# Designing a minibinder against a Hymenobacter ArsR family transcriptional regulator

Target sequence: MADEVPAEASAPSVVELLAQRIAQRSLPVPIPMTPEAIRERLGRALGRFVGSRDPRRRRTFGRLAYALMATPEGTNAELAAVVGISPQALQRAADVLAEAGLLTISYRKNIRYQALNETGEIWLLPHAQGTAPAQ

Starting minibinder: NLGEQLGGAEREYLAALERLFKEFIRQQRQALQDLKAAGVTRRNYFETQARIDGLIREYRRKQMQHIEEFMAAVKAILRAAEQ

A model of the two together, with the target as the first chain:
Amino acid sequence: MADEVPAEASAPSVVELLAQRIAQRSLPVPIPMTPEAIRERLGRALGRFVGSRDPRRRRTFGRLAYALMATPEGTNAELAAVVGISPQALQRAADVLAEAGLLTISYRKNIRYQALNETGEIWLLPHAQGTAPAQ
Amino acid sequence: NLGEQLGGAEREYLAALERLFKEFIRQQRQALQDLKAAGVTRRNYFETQARIDGLIREYRRKQMQHIEEFMAAVKAILRAAEQ
């Protein structure tokens, strides 16, 4: 009996404790979910990932990632307008993220498109949600 | 068997949270785009903030609902294993 937890423990109490332990590793953290807070988390995470400490660069990365999480893909012009930078600056930021393996760059009829690839979606989501491991 | 059942419940829960968050982000961005398209005024800005606050409250409500469903599924699996 002592070796068999289910038989010794009051079933509701043991079941409740185990359920809580299992759920807690997946529990959301109560953190701000405003657009600004999400973009800031993404920018911080991407800056660390690509080795940039520049606040302007990080803000660009965060705004770009936020836009791509909400839209399947975008052109330089579309994404630049959303982020609030020139199409040339947008392309440079997107190239950095593509080099890091998070974006796919494609051309259709000489128009450049950017999209999160599967790796980018998987990598960015925990940071946006606030479930990524703390540093 | 027990491990696979618990893993399956967790995978469904995480997938549901992912779908919920992706829709939430889409709605949040749409609110910002609507503001930009309408032209930013003091009134439109505050109305958009209220809209986003409502989206956040609904997101948290649905997130809690998924947590409760996950815990219920885990408890059911564990109680079945006690039999």

The structures and all effects on binding described here are computed, with a predictive model scoring each interface, and none is measured.

1. What happens when the binder takes E23R+F24L in its first helix? The variant is far superior to the starting design by the score and becomes the baseline. Position 23 makes no steady contact with the target as either glutamate or arginine, while the smaller L24 only grazes target M33, against which F24 rested. These contacts do not explain the gain. The charge reversal might matter at a distance, but this variant cannot separate the two mutations.

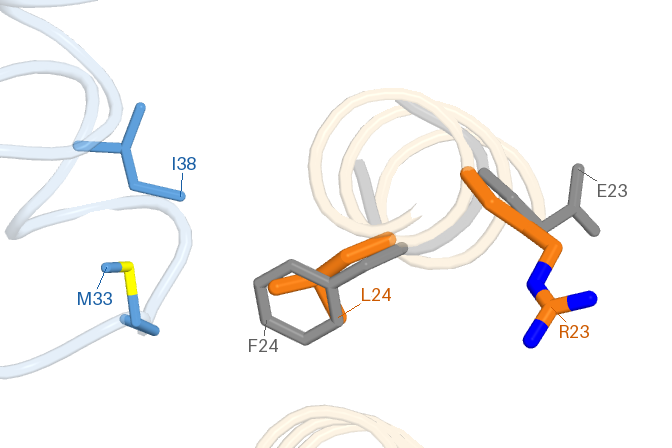
E23R+F24L is shown near target M33 and I38, with old side chains in gray, new ones in orange and target residues in blue. Here and below, any dashes link polar atoms that lie close in one sampled model; the text follows the consensus of the predictions, so the two can differ.

2. How does I25T, on the same helix, compare with the baseline? It is far inferior by the score, and the model cannot place the binder with confidence. I25 sits among target I38, Y66, M69 and A70, a largely hydrophobic group. Threonine is also branched, but it is smaller and carries a hydroxyl, so it probably fills the space less well and puts a polar group in greasy surroundings. I25 stays.

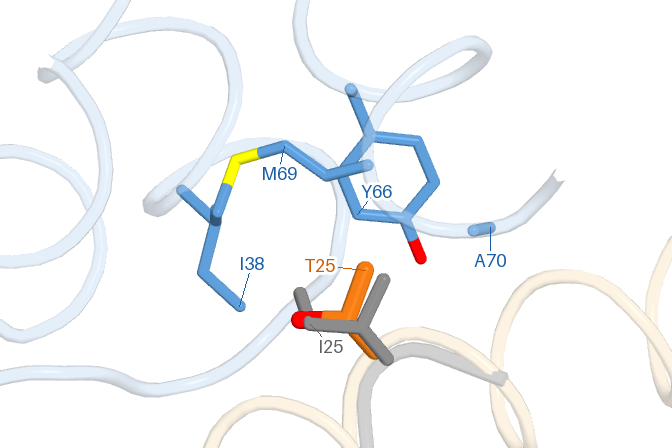
I25T is laid onto the baseline's pose beside target I38, Y66, M69 and A70.

3. What about Q28Y+I52T, with one mutation in each helix? By the score this pair is far inferior, and no reliable binding arrangement emerges. In the baseline, Q28 hydrogen-bonds to the backbone of target M33 and to target Y66, and both Q28 and I52 lie against target P35. A bulky tyrosine is unlikely to reproduce the amide's two bonds, and threonine offers the proline less nonpolar surface. Either or both could be responsible, and neither is kept.

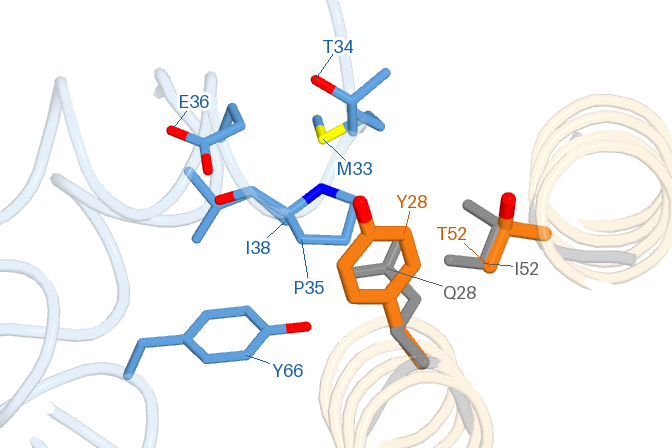
Q28Y+I52T is laid onto the baseline's pose near target M33, P35 and Y66.

4. What does I67F do in the second helix? It is superior by the score and joins the baseline. I67 touched target loop residues L27 and P28, and F67 retains them while reaching A23 and S26 on the adjoining target helix. The broad ring plausibly covers this junction better. Other contacts shift too: binder M64 meets target L27 and P28, and binder F70 meets target S26, while binder L6, E10 and V74 lose contacts with target I22, S26 and A19, respectively.

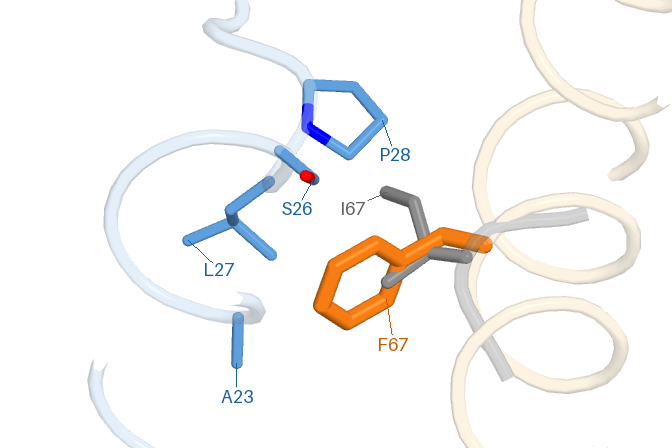
I67F is shown with target A23, S26, L27 and P28.

5. Back on the first helix, how does R29F fare? This variant is superior by the score, so F29 is carried forward. The arginine touched target A70 and hydrogen-bonded to target T71 and the backbone of A67. Phenylalanine gives up those bonds and lies against target Y66, A67, A70 and V82, while binder K22 gains contact with target L125. Covering this mostly nonpolar patch with a ring appears to be worth more than the two hydrogen bonds.

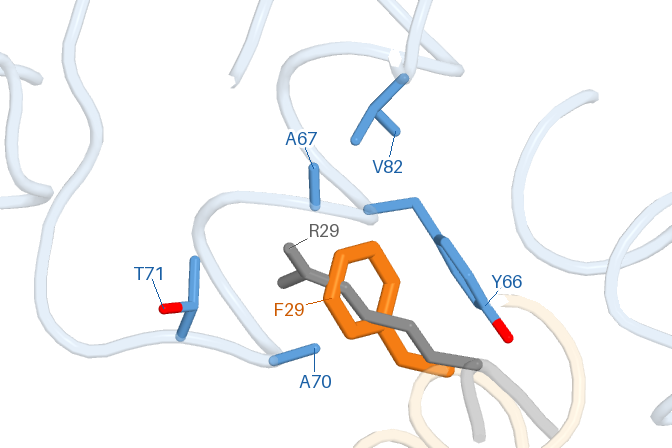
R29F is shown with target Y66, A67, A70, T71 and V82.

6. What follows from enlarging a first-helix ring with F21W? The result is inferior by the score, and F21 remains. Phenylalanine nestles among target M33, I38, L125, A128 and Q129. Tryptophan touches all of these and adds M69, but binder K22 loses target L125 and binder I25 loses target I38. The larger ring may nudge its neighbors out of place, so touching more of the target with one residue need not help the whole interface.

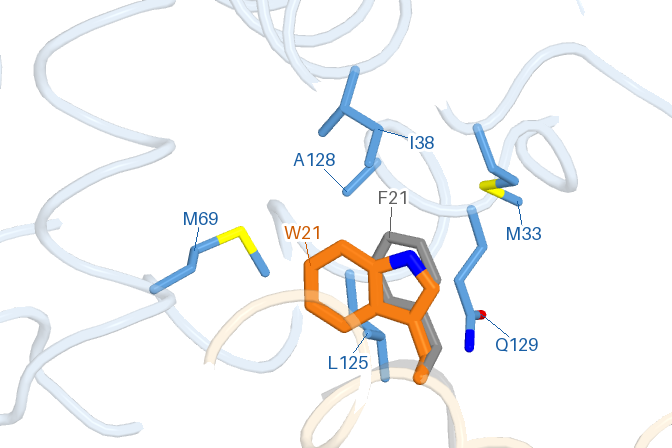
F21W is shown among target M33, I38, M69, L125, A128 and Q129.

7. How does the same substitution behave as F29W? It is about level with the baseline by the score and is not adopted. Tryptophan covers the same target residues as phenylalanine, Y66, A67, A70 and V82, while binder K22 loses contact with target L125. This site seems more accommodating than the one around position 21, but the extra bulk finds no new partner.

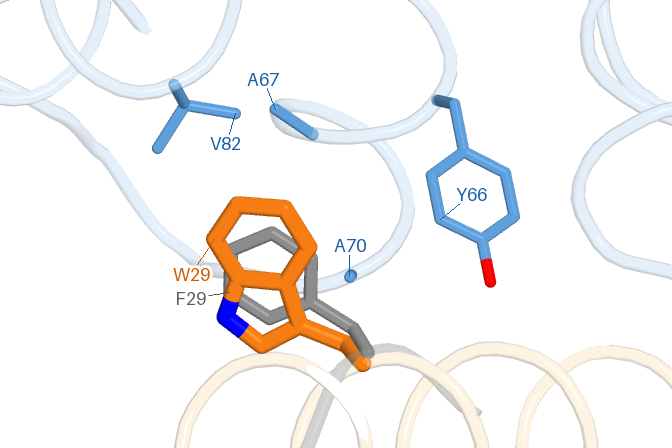
F29W is shown against target Y66, A67, A70 and V82.

8. Does L24M make a difference in the first helix? By the score it makes essentially none, and L24 stays. The longer, more flexible methionine settles against target M33, which leucine hardly reaches. Two methionines are compatible nonpolar neighbors, yet this contact apparently adds little to predicted binding, perhaps because other binder residues already surround M33.

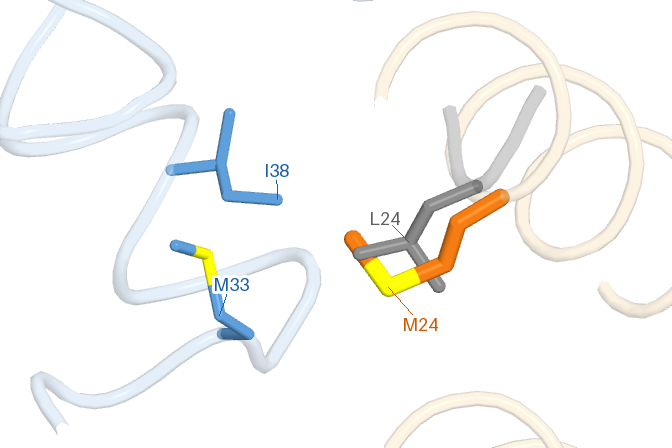
L24M is shown near target M33 and I38.

9. What comes of adding a hydroxyl with F29Y? The variant is comparable to the baseline by the score, so F29 is retained. Tyrosine rests on the same target Y66, A67, A70 and V82, and its hydroxyl forms no hydrogen bond with the target. With all three aromatic residues performing alike here, the useful feature is probably the flat face they share.

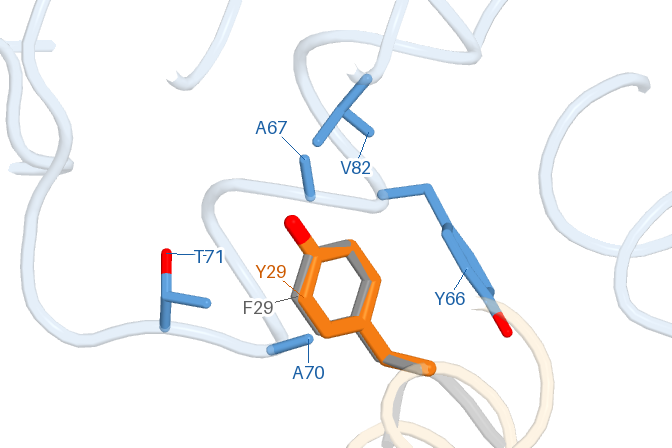
F29Y is shown with target Y66, A67, A70, T71 and V82.

10. What if L24F restores the starting residue? The score is roughly unchanged, and the baseline keeps L24. The ring regains its contact with target M33, and binder L32 meets target Y66, but binder K22 loses target L125 and binder I25 loses target I38 and A70. Since leucine, methionine and phenylalanine are about equivalent here, E23R looks the likelier source of the first variant's gain. That remains an inference, because the baseline has acquired two other mutations since then.

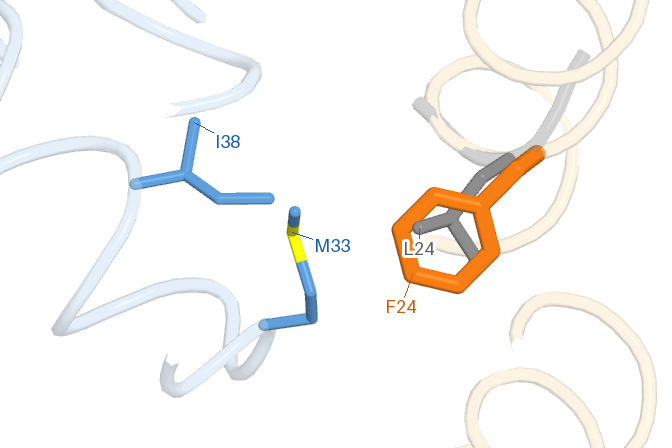
L24F is shown near target M33 and I38.

11. How does the second helix respond to F67Y? This variant is on a par with the baseline by the score and is set aside. Tyrosine preserves the contacts with target A23, S26, L27 and P28 and adds a hydrogen bond to the backbone of A23. A polar group must give up bonds to water to make such a bond, which may explain why there is no clear net benefit.

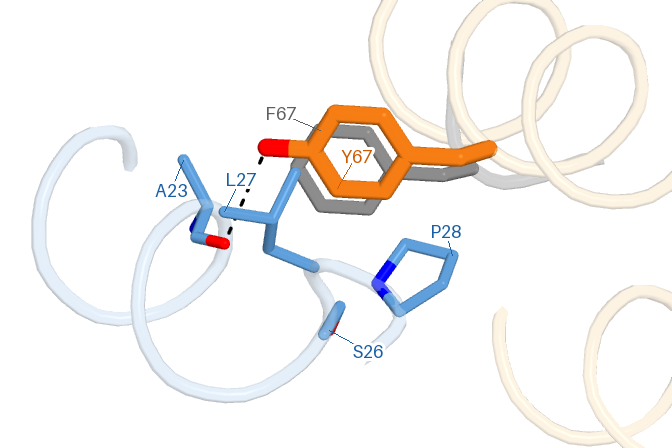
F67Y is shown with target A23, S26, L27 and P28.

12. What is the effect of F21H in the first helix? It is far inferior by the score, leaving the model unsure how the binder sits. Histidine is smaller and much more polar than phenylalanine, and probably a poor partner for target M33, I38, L125 and A128. Together with F21W, this suggests that the site is selective about both size and polarity. F21 is kept.

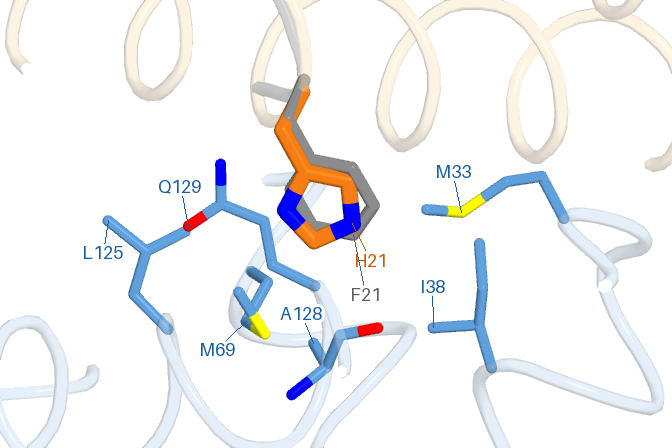
F21H is laid onto the baseline's pose among target M33, I38, M69, L125, A128 and Q129.

13. Near the end of the second helix, what does R79Y change? The score barely moves, and R79 stays. Arginine and tyrosine each touch only V15 on the target. Either the nonpolar stem of arginine or an aromatic ring can lean on a valine, and the positive charge seems to matter little at this edge of the interface.

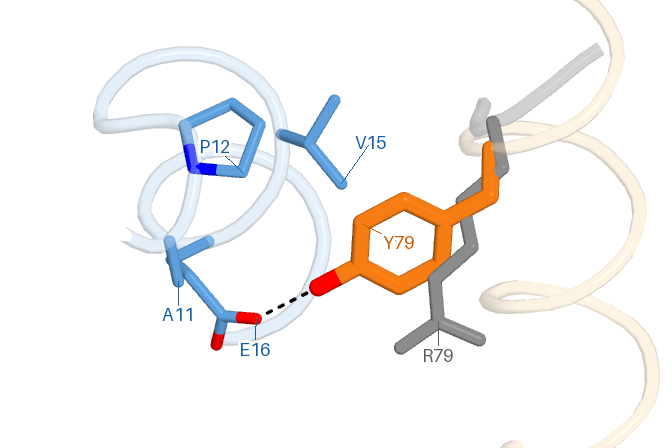
R79Y is shown near target A11, P12, V15 and E16.

14. What happens when Y59F+E82L removes two polar groups from the second helix? The pair is about equal to the baseline by the score and is not carried forward. Position 59 still touches target M33 and position 82 still touches target V15, while binder F29 picks up target T71. Neither the hydroxyl nor the carboxylate was bonded to the target, which may be why their loss matters little, although opposing effects cannot be excluded.

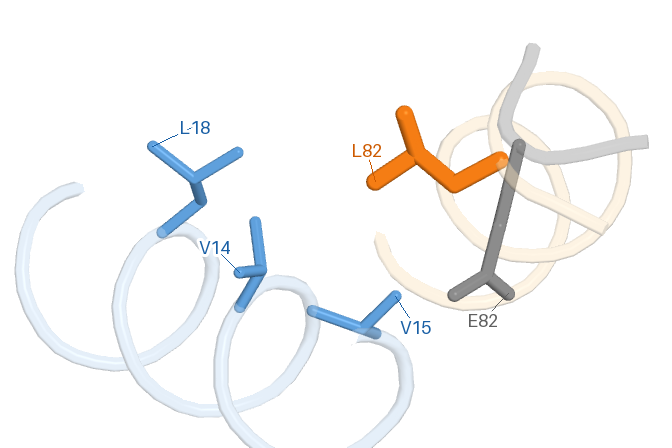
E82L is shown near target V14, V15 and L18.

15. Where does K22F, in the first helix, leave the design? It stands about even with the baseline by the score, so K22 remains. Lysine touches target L125, and phenylalanine extends that contact to target M69 and E121. The ring suits leucine and methionine, but it cannot pair with E121 as the lysine did in the starting design. The wider contact brings no clear predicted gain.

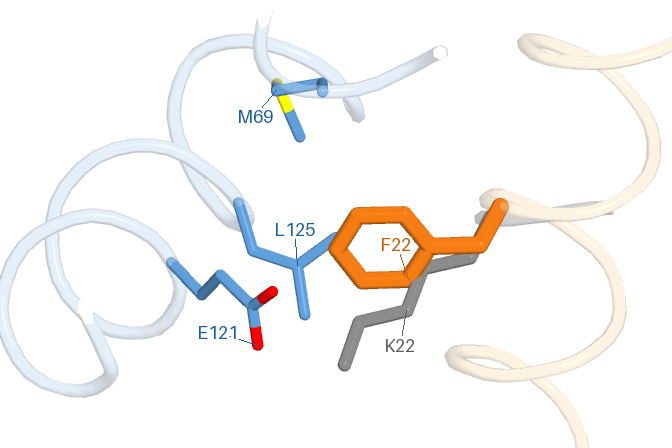
K22F is shown with target M69, E121 and L125.

16. What does a charge reversal in the second helix, R60E, bring about? The outcome is much the same by the score, and R60 is retained. Arginine lies against target P30 and hydrogen-bonds to the backbone of target I31, whereas glutamate makes no lasting contact. These loop contacts therefore seem dispensable, perhaps because they are exposed to water.

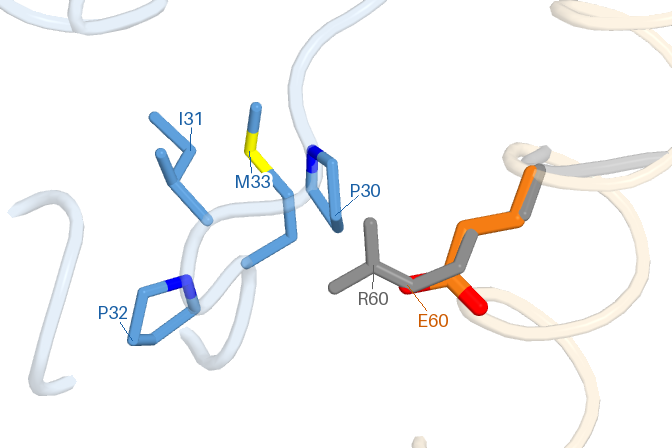
R60E is shown beside target P30, I31, P32 and M33.

The best design overall is the baseline reached with variant 5, carrying E23R+F24L+R29F+I67F. It is far superior to the starting design by the score, and its interface is predicted with confidence.

Final minibinder: NLGEQLGGAEREYLAALERLFKRLIRQQFQALQDLKAAGVTRRNYFETQARIDGLIREYRRKQMQHFEEFMAAVKAILRAAEQ

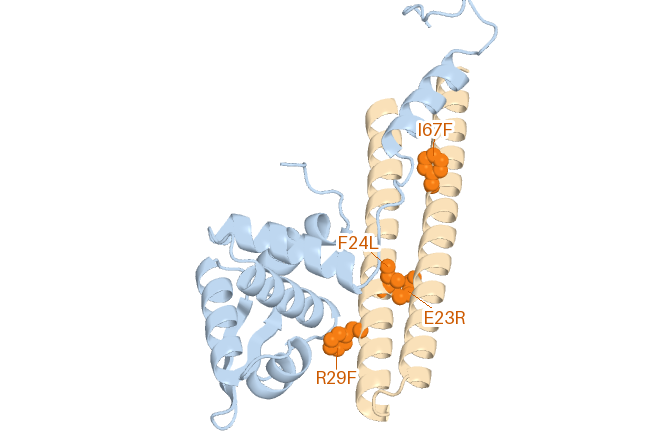
The final complex has the target in pale blue, the binder in pale orange and the side chains that differ from the start as orange spheres.

For this target, the predictions favor a well-fitted hydrophobic core on the binder's first helix. They prefer phenylalanine at position 21, among target M33, I38 and L125, and isoleucine at 25, against target I38, Y66, M69 and A70. They also favor two aromatic faces: phenylalanine, tyrosine or tryptophan at 29, over target Y66, A67, A70 and V82, and phenylalanine or tyrosine at 67, where the target helix meets L27 and P28. Binder Q28, with its two hydrogen bonds, and I52 are best preserved around target P35, though they were only changed together. R23 is worth keeping too, even though no contact explains its apparent benefit.

The predictions argue against smaller, more polar residues at binder positions 21 and 25, extra bulk at 21, and the combination Q28Y+I52T. Binder positions 22, 24, 59, 60, 79 and 82 tolerate the substitutions tried, and added contacts or hydrophobicity there bring no clear improvement in predicted binding.